Substitutions in a minibinder against ribonuclease H

The target was a bacterial ribonuclease H, an enzyme that cleaves the RNA strand of RNA–DNA hybrids. The site comprised a strand with exposed backbone, a neighbouring helix bearing hydrophobic and basic side chains, and nearby loops.

Target sequence: MTGKAEIYIDGSSRGNPGPGGIGIYIKAGDDEFRISEPIGSVTNNEAEYQALIRALEEAKRLNLDEILIKTDSSLLANQILGNYRIKSRKIVPLYRRVIKLLSNFRYKILLIPREENRIANNLALNASLTSG

Starting binder, 66 residues: QEYDKLSEAQRQLMERFLEENPGLSRNLRRLVENLFYNYRPFRDPSQSQRFLRIIRRILREFREVQ

Initially, N34 and N38 in the binder's second helix hydrogen-bonded to the target backbone at F105, Y107 and I109, while its third helix lay against target G82, R85 and I99. All structures and binding effects described here come from computation, not measurement.

Predicted affinity for the Y3->I, Y37->R, E61->A variant fell sharply below that of the starting design, which remained the incumbent, or best design so far. Binder Y3, in the N-terminal loop, had rested on target L68, Y37 on target R106, and E61 had paired with target R85. The variant could not be placed reliably; adding positive charge near a basic surface may have contributed.

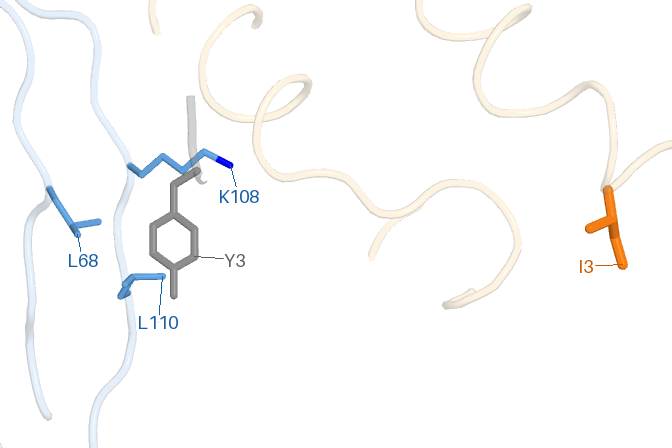
Y3->I overlaid on the incumbent's pose, with the old side chain gray, the new one orange, and target L68, K108 and L110 blue. The close-ups each come from a single predicted structure, whose polar contacts are dashed; a bond that most other predictions lack is treated as absent in the text.

The binder with Y3->I, Y37->R and V65->A was a weaker predicted hit than the incumbent. It kept E61 but shortened V65, which had touched target R96, and its pose was again uncertain. The two shared tyrosine replacements were plausible liabilities, although neither was isolated.

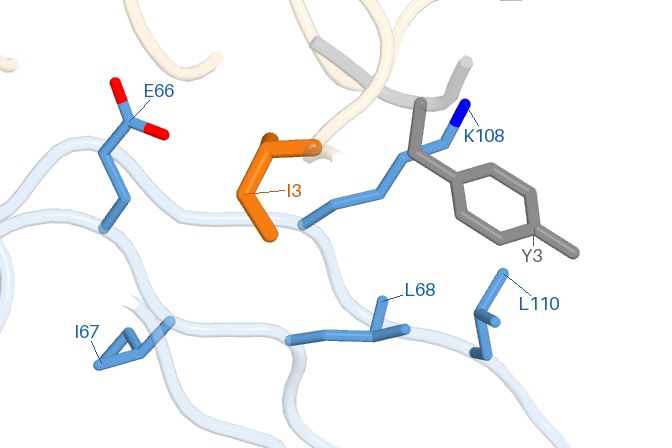
Y3->I beside target E66, I67, L68 and K108.

According to the structural model, Y3->D, L31->R and N38->Y greatly decreased binding. No dependable complex emerged. Arginine put a charge where binder L31 had met hydrophobic target I99, and tyrosine probably could not reproduce the bonds from the N38 amide to the target backbone.

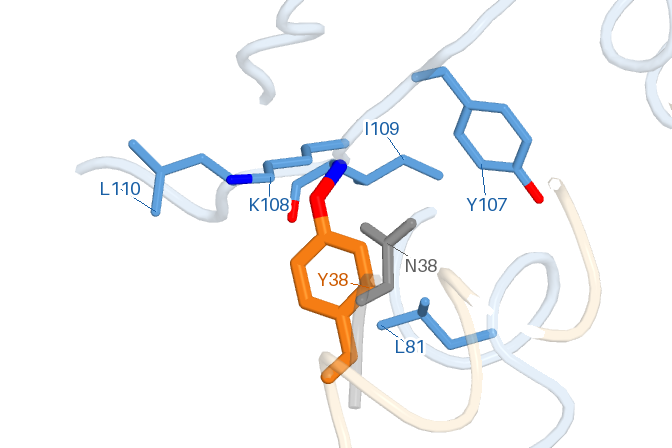
N38->Y near target L81, Y107, K108 and I109.

The I58->V, F62->Y, V65->A variant was predicted to be a stronger binder and became the incumbent. In the third helix, V58 packed against target I99, whereas isoleucine had only grazed the surface. Binder Y62 kept the contact with target I99 and added K100 and S103, polar neighbours that may suit its hydroxyl. Binder A65 touched target R96 and K100. Elsewhere, E61 gained packing on target Y95 and a salt bridge to R96, and R30 bonded to the target N104 backbone, although Y37 left target R106. No single substitution could be credited.

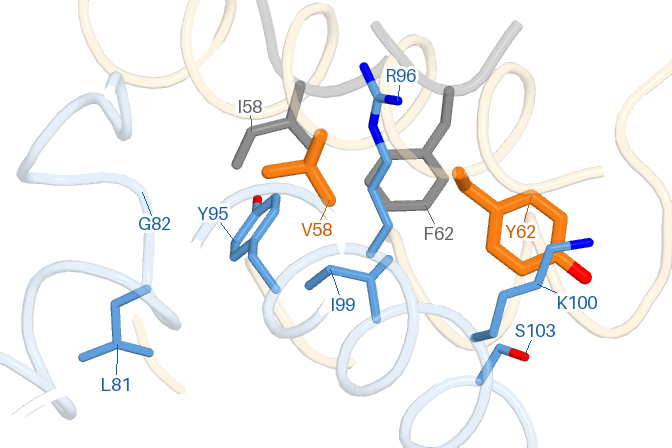
F62->Y and I58->V with target Y95, I99, K100 and S103.

Comparing R30->L, I54->P and E61->R with the incumbent gave the incumbent a large predicted advantage. Binder L30 still touched target F105 but lost the bond to N104. Binder R61 reached the target I86 backbone and V92, yet replaced the salt bridge to R96 with a likely repulsion. Proline kept the contact with target G82 but may have strained the third helix.

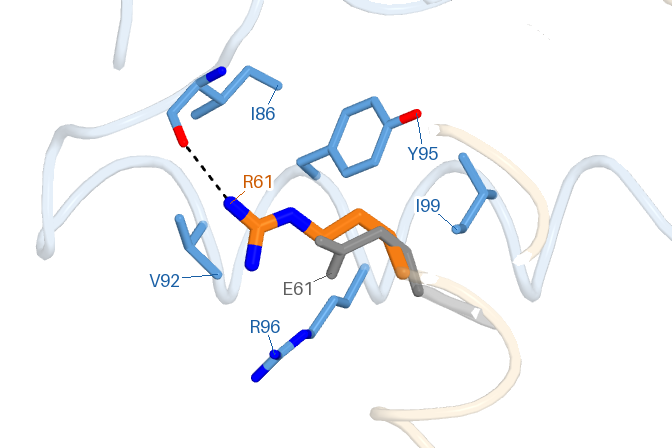
E61->R among target I86, V92, Y95 and R96.

The computed effect of N27->T, R30->K and L35->Y, all in the second helix, was strongly unfavorable for binding. T27 largely withdrew from target S103, and K30 lost the bond to target N104. Y35 gained a bond to the target I80 backbone, but binder V58 lost target I99, and E61 lost target Y95 and R96, suggesting that the larger ring displaced the third helix.

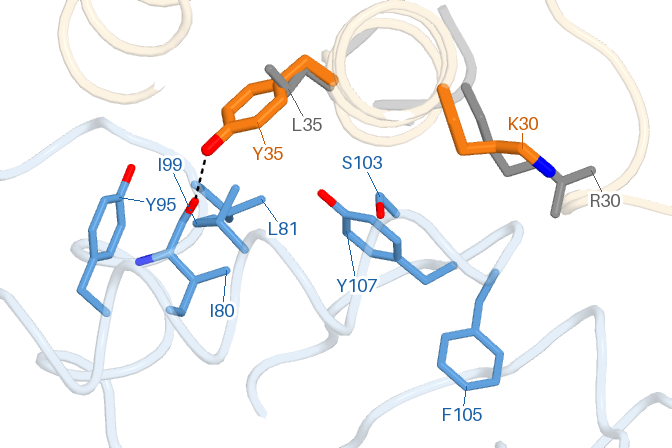
R30->K and L35->Y with target I80, L81, S103 and F105.

Predicted affinity dropped steeply for the N34->M, R50->D, R57->I variant, whose placement was unresolved. All three original side chains had bonded to target backbone: N34 at F105 and Y107, R50 at N83, and R57 at G82. None of the replacement side chains normally donates a hydrogen bond, which may explain the decline.

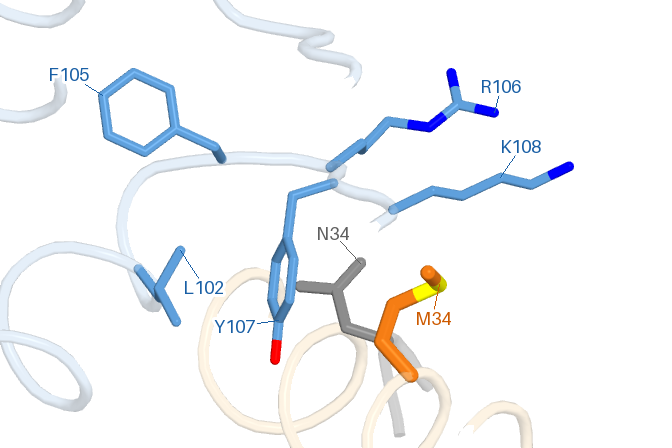
N34->M facing target F105, R106 and Y107.

The binder with D4->Q, R30->W and N38->Y was a much weaker hit than the incumbent in the predictions, with no reliable pose. D4 had lacked a stable contact, so the likelier causes were the bulky rings replacing R30 and N38, both hydrogen-bond partners of the target backbone.

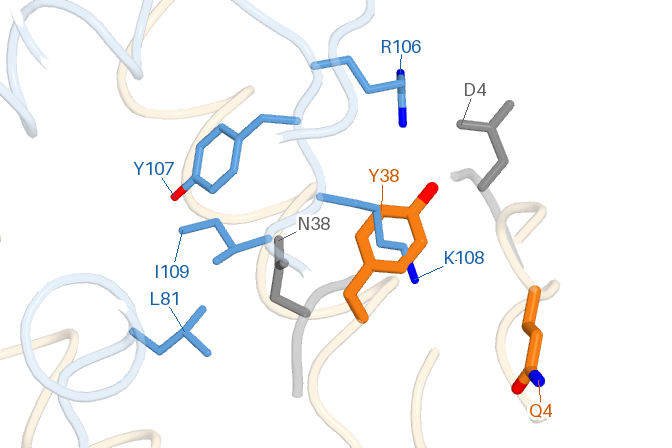
N38->Y and D4->Q overlaid on the incumbent's pose, near target L81, R106, Y107 and I109.

In the structural model, N34->G, A65->D and Q66->Y markedly decreased binding and left the pose undefined. Glycine removed the side chain bridging target F105 and Y107 and may have loosened the second helix. At the binder's tail, A65 had touched target R96 and K100, while Q66 had no consistent partner.

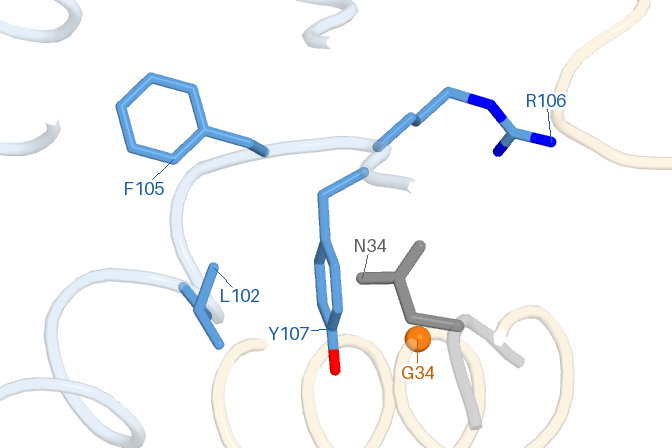
N34->G opposite target L102, F105 and Y107.

The R50->Y, I54->Y, A65->W variant was predicted to bind far more weakly than the incumbent. Its contacts could not be assigned, but large aromatics may have fitted poorly where binder R50 and I54 had met the target loop at N83 and G82, or where A65 had met the target helix.

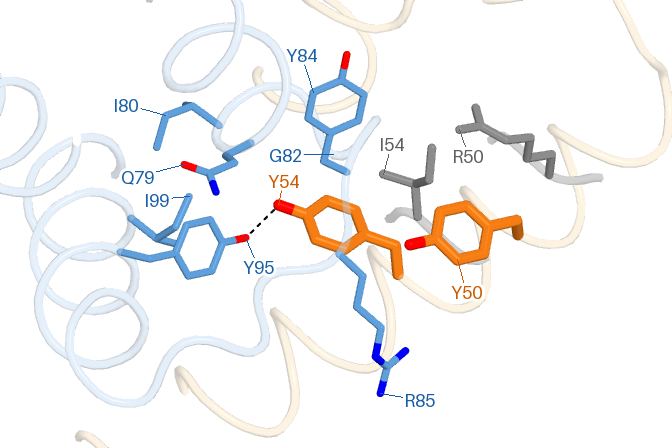
I54->Y and R50->Y near target I80, G82, Y84 and R85.

Comparing R26->P, N34->S and E64->A with the incumbent gave the predicted advantage to the variant, which replaced it. Binder S34 preserved the bonds to the target F105 and Y107 backbone, so a small hydroxyl apparently sufficed. A64 exchanged a salt bridge with target R96 for packing, and position 26 had no steady contact before or after. Binder Y3 gained target Y107, L31 gained target S103, and R30 moved its backbone bond from target N104 to S103. The direct contacts did not explain the gain, which may reflect this resettling.

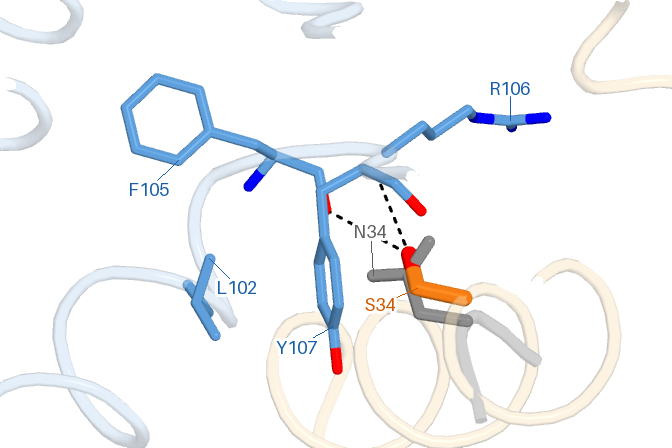
N34->S beside target L102, F105, R106 and Y107.

The modelled effect of E33->R, V58->R and E61->R was highly unfavorable for binding, and no trustworthy pose resulted. E33 had no regular partner, but V58 had covered target I99 and E61 had paired with target R96. Three more arginines probably suited this hydrophobic and basic surface poorly.

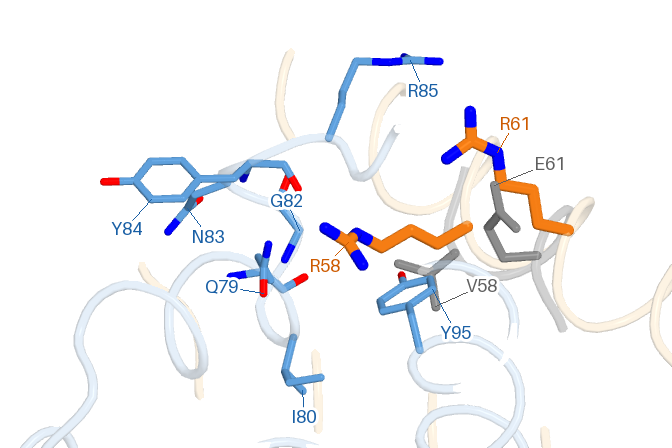
E61->R and V58->R overlaid on the incumbent's pose, with target G82, R85 and Y95.

Predicted affinity for the L31->F, R57->E, A64->L variant went down substantially, leaving its position uncertain. Phenylalanine may have crowded the space that L31 occupied against target S103 and Y107, and glutamate could not donate R57's bond to target G82. Leucine also added bulk where A64 had touched target R96.

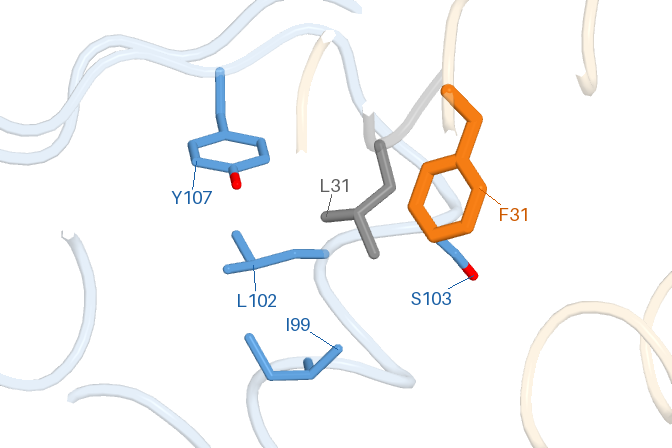
L31->F among target I99, L102, S103 and Y107.

The binder with R30->I, S34->Q and Y37->E was a far weaker predicted hit than the incumbent and lacked a settled pose. Isoleucine could not replace R30's bond to target S103, and glutamine, though polar, may have been too long for position 34. Y37 had bonded to target K108 through its backbone, so its side chain's role was unclear.

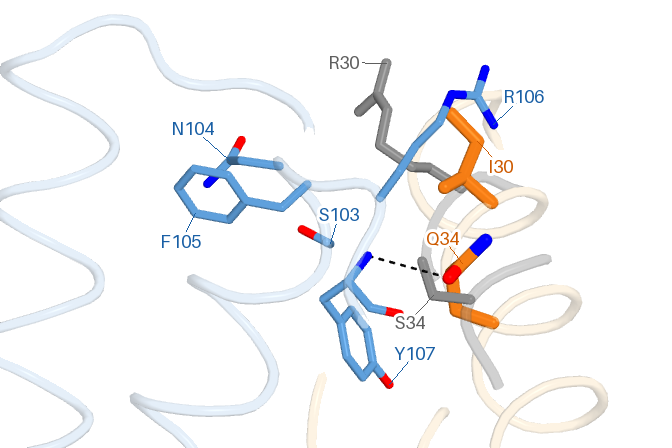
S34->Q and R30->I along target S103 through Y107.

According to the model, L35->F, R57->A and V58->I severely decreased binding, with no credible placement. Alanine removed the side chain that had engaged target G82 and R85. Added bulk at L35, which had only brushed target Y107, or the return to isoleucine beside target I99 may also have mattered.

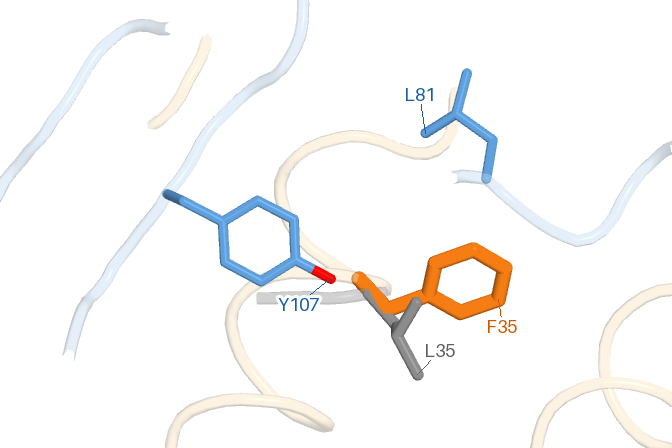
L35->F overlaid on the incumbent's pose, beside target L81 and Y107.

The Q1->T, S34->A, E61->D variant was computed to be a much weaker binder than the incumbent. T1 gained a hydrogen bond to target E66, and D61 kept its salt bridge to target R96 but no longer packed against it. Binder Y3 also lost target K108. A34 still touched target Y107 but lost serine's backbone bonds, a plausible source of the decline.

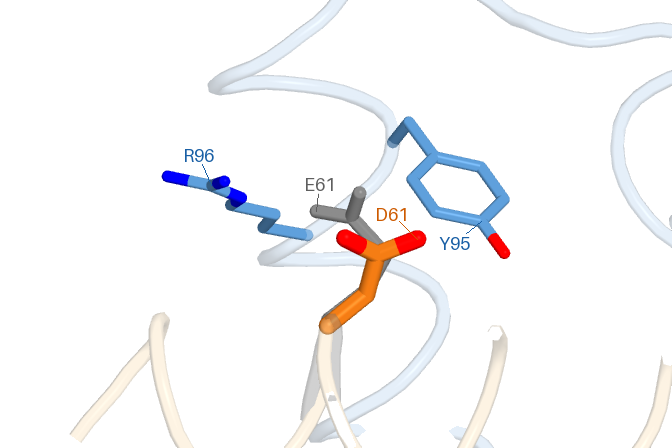
E61->D next to target Y95 and R96.

Against R30->V, L31->Y and Y62->L, the incumbent held a large advantage in predicted binding. The variant's geometry was unreliable. All three original residues had converged on target S103, so losing R30's hydrogen bond and Y62's ring while enlarging L31 may have disrupted that cluster.

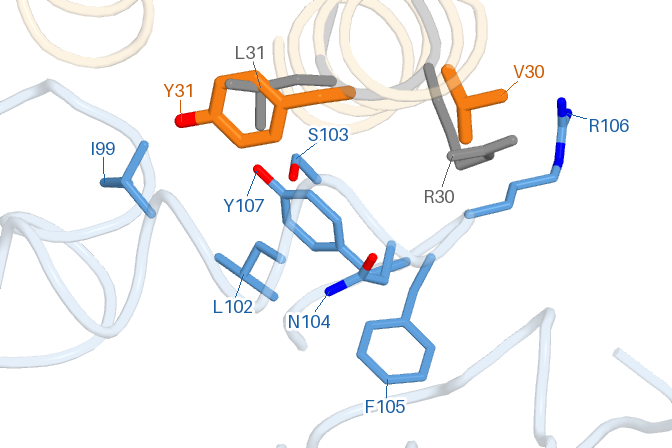
L31->Y and R30->V around target I99, S103, N104 and F105.

The predicted effect of E33->Y, R57->G and E61->Y was strongly unfavorable for binding, and the pose was indeterminate. E33 had no lasting contact; more likely causes were removing R57's bond to target G82 and E61's charge pairing with target R96, or placing glycine within a helix.

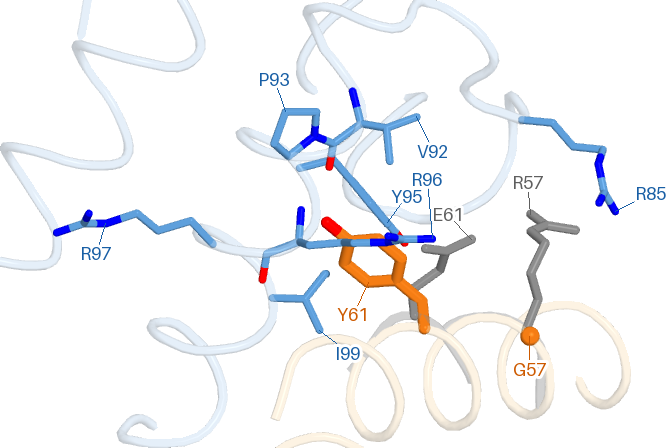
R57->G and E61->Y overlaid on the incumbent's pose, with target R85, Y95 and R96.

The best design carried R26->P, N34->S, I58->V, F62->Y, E64->A and V65->A. It was predicted to bind far better than the starting design, with a confidently modelled interface.

Final sequence: QEYDKLSEAQRQLMERFLEENPGLSPNLRRLVESLFYNYRPFRDPSQSQRFLRIIRRVLREYRAAQ

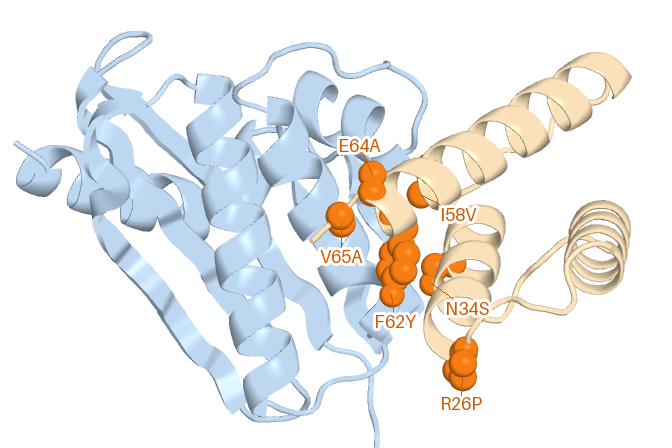
The final complex, with the target pale blue, the binder pale orange, and side chains that differ from the start as orange spheres.

Overall, the predictions favored binder side chains that hydrogen-bond to exposed target backbone: serine or asparagine at 34 for F105 and Y107, asparagine at 38 for Y107 and I109, and arginines at 30 and 57 for S103 and G82. Around these, they favored tyrosine at 3 across the target strands, leucine at 31 against target S103 and Y107, and valine at 58 with tyrosine at 62 over target I99. Target R96 was best served by glutamate at 61, with alanines at 64 and 65.

The predictions disfavored variants that removed those hydrogen-bonding groups, put aromatic rings at binder positions 31, 35 or 38, or placed arginine at 58 or 61. Because every variant combined several substitutions, these preferences for individual positions remained inferences.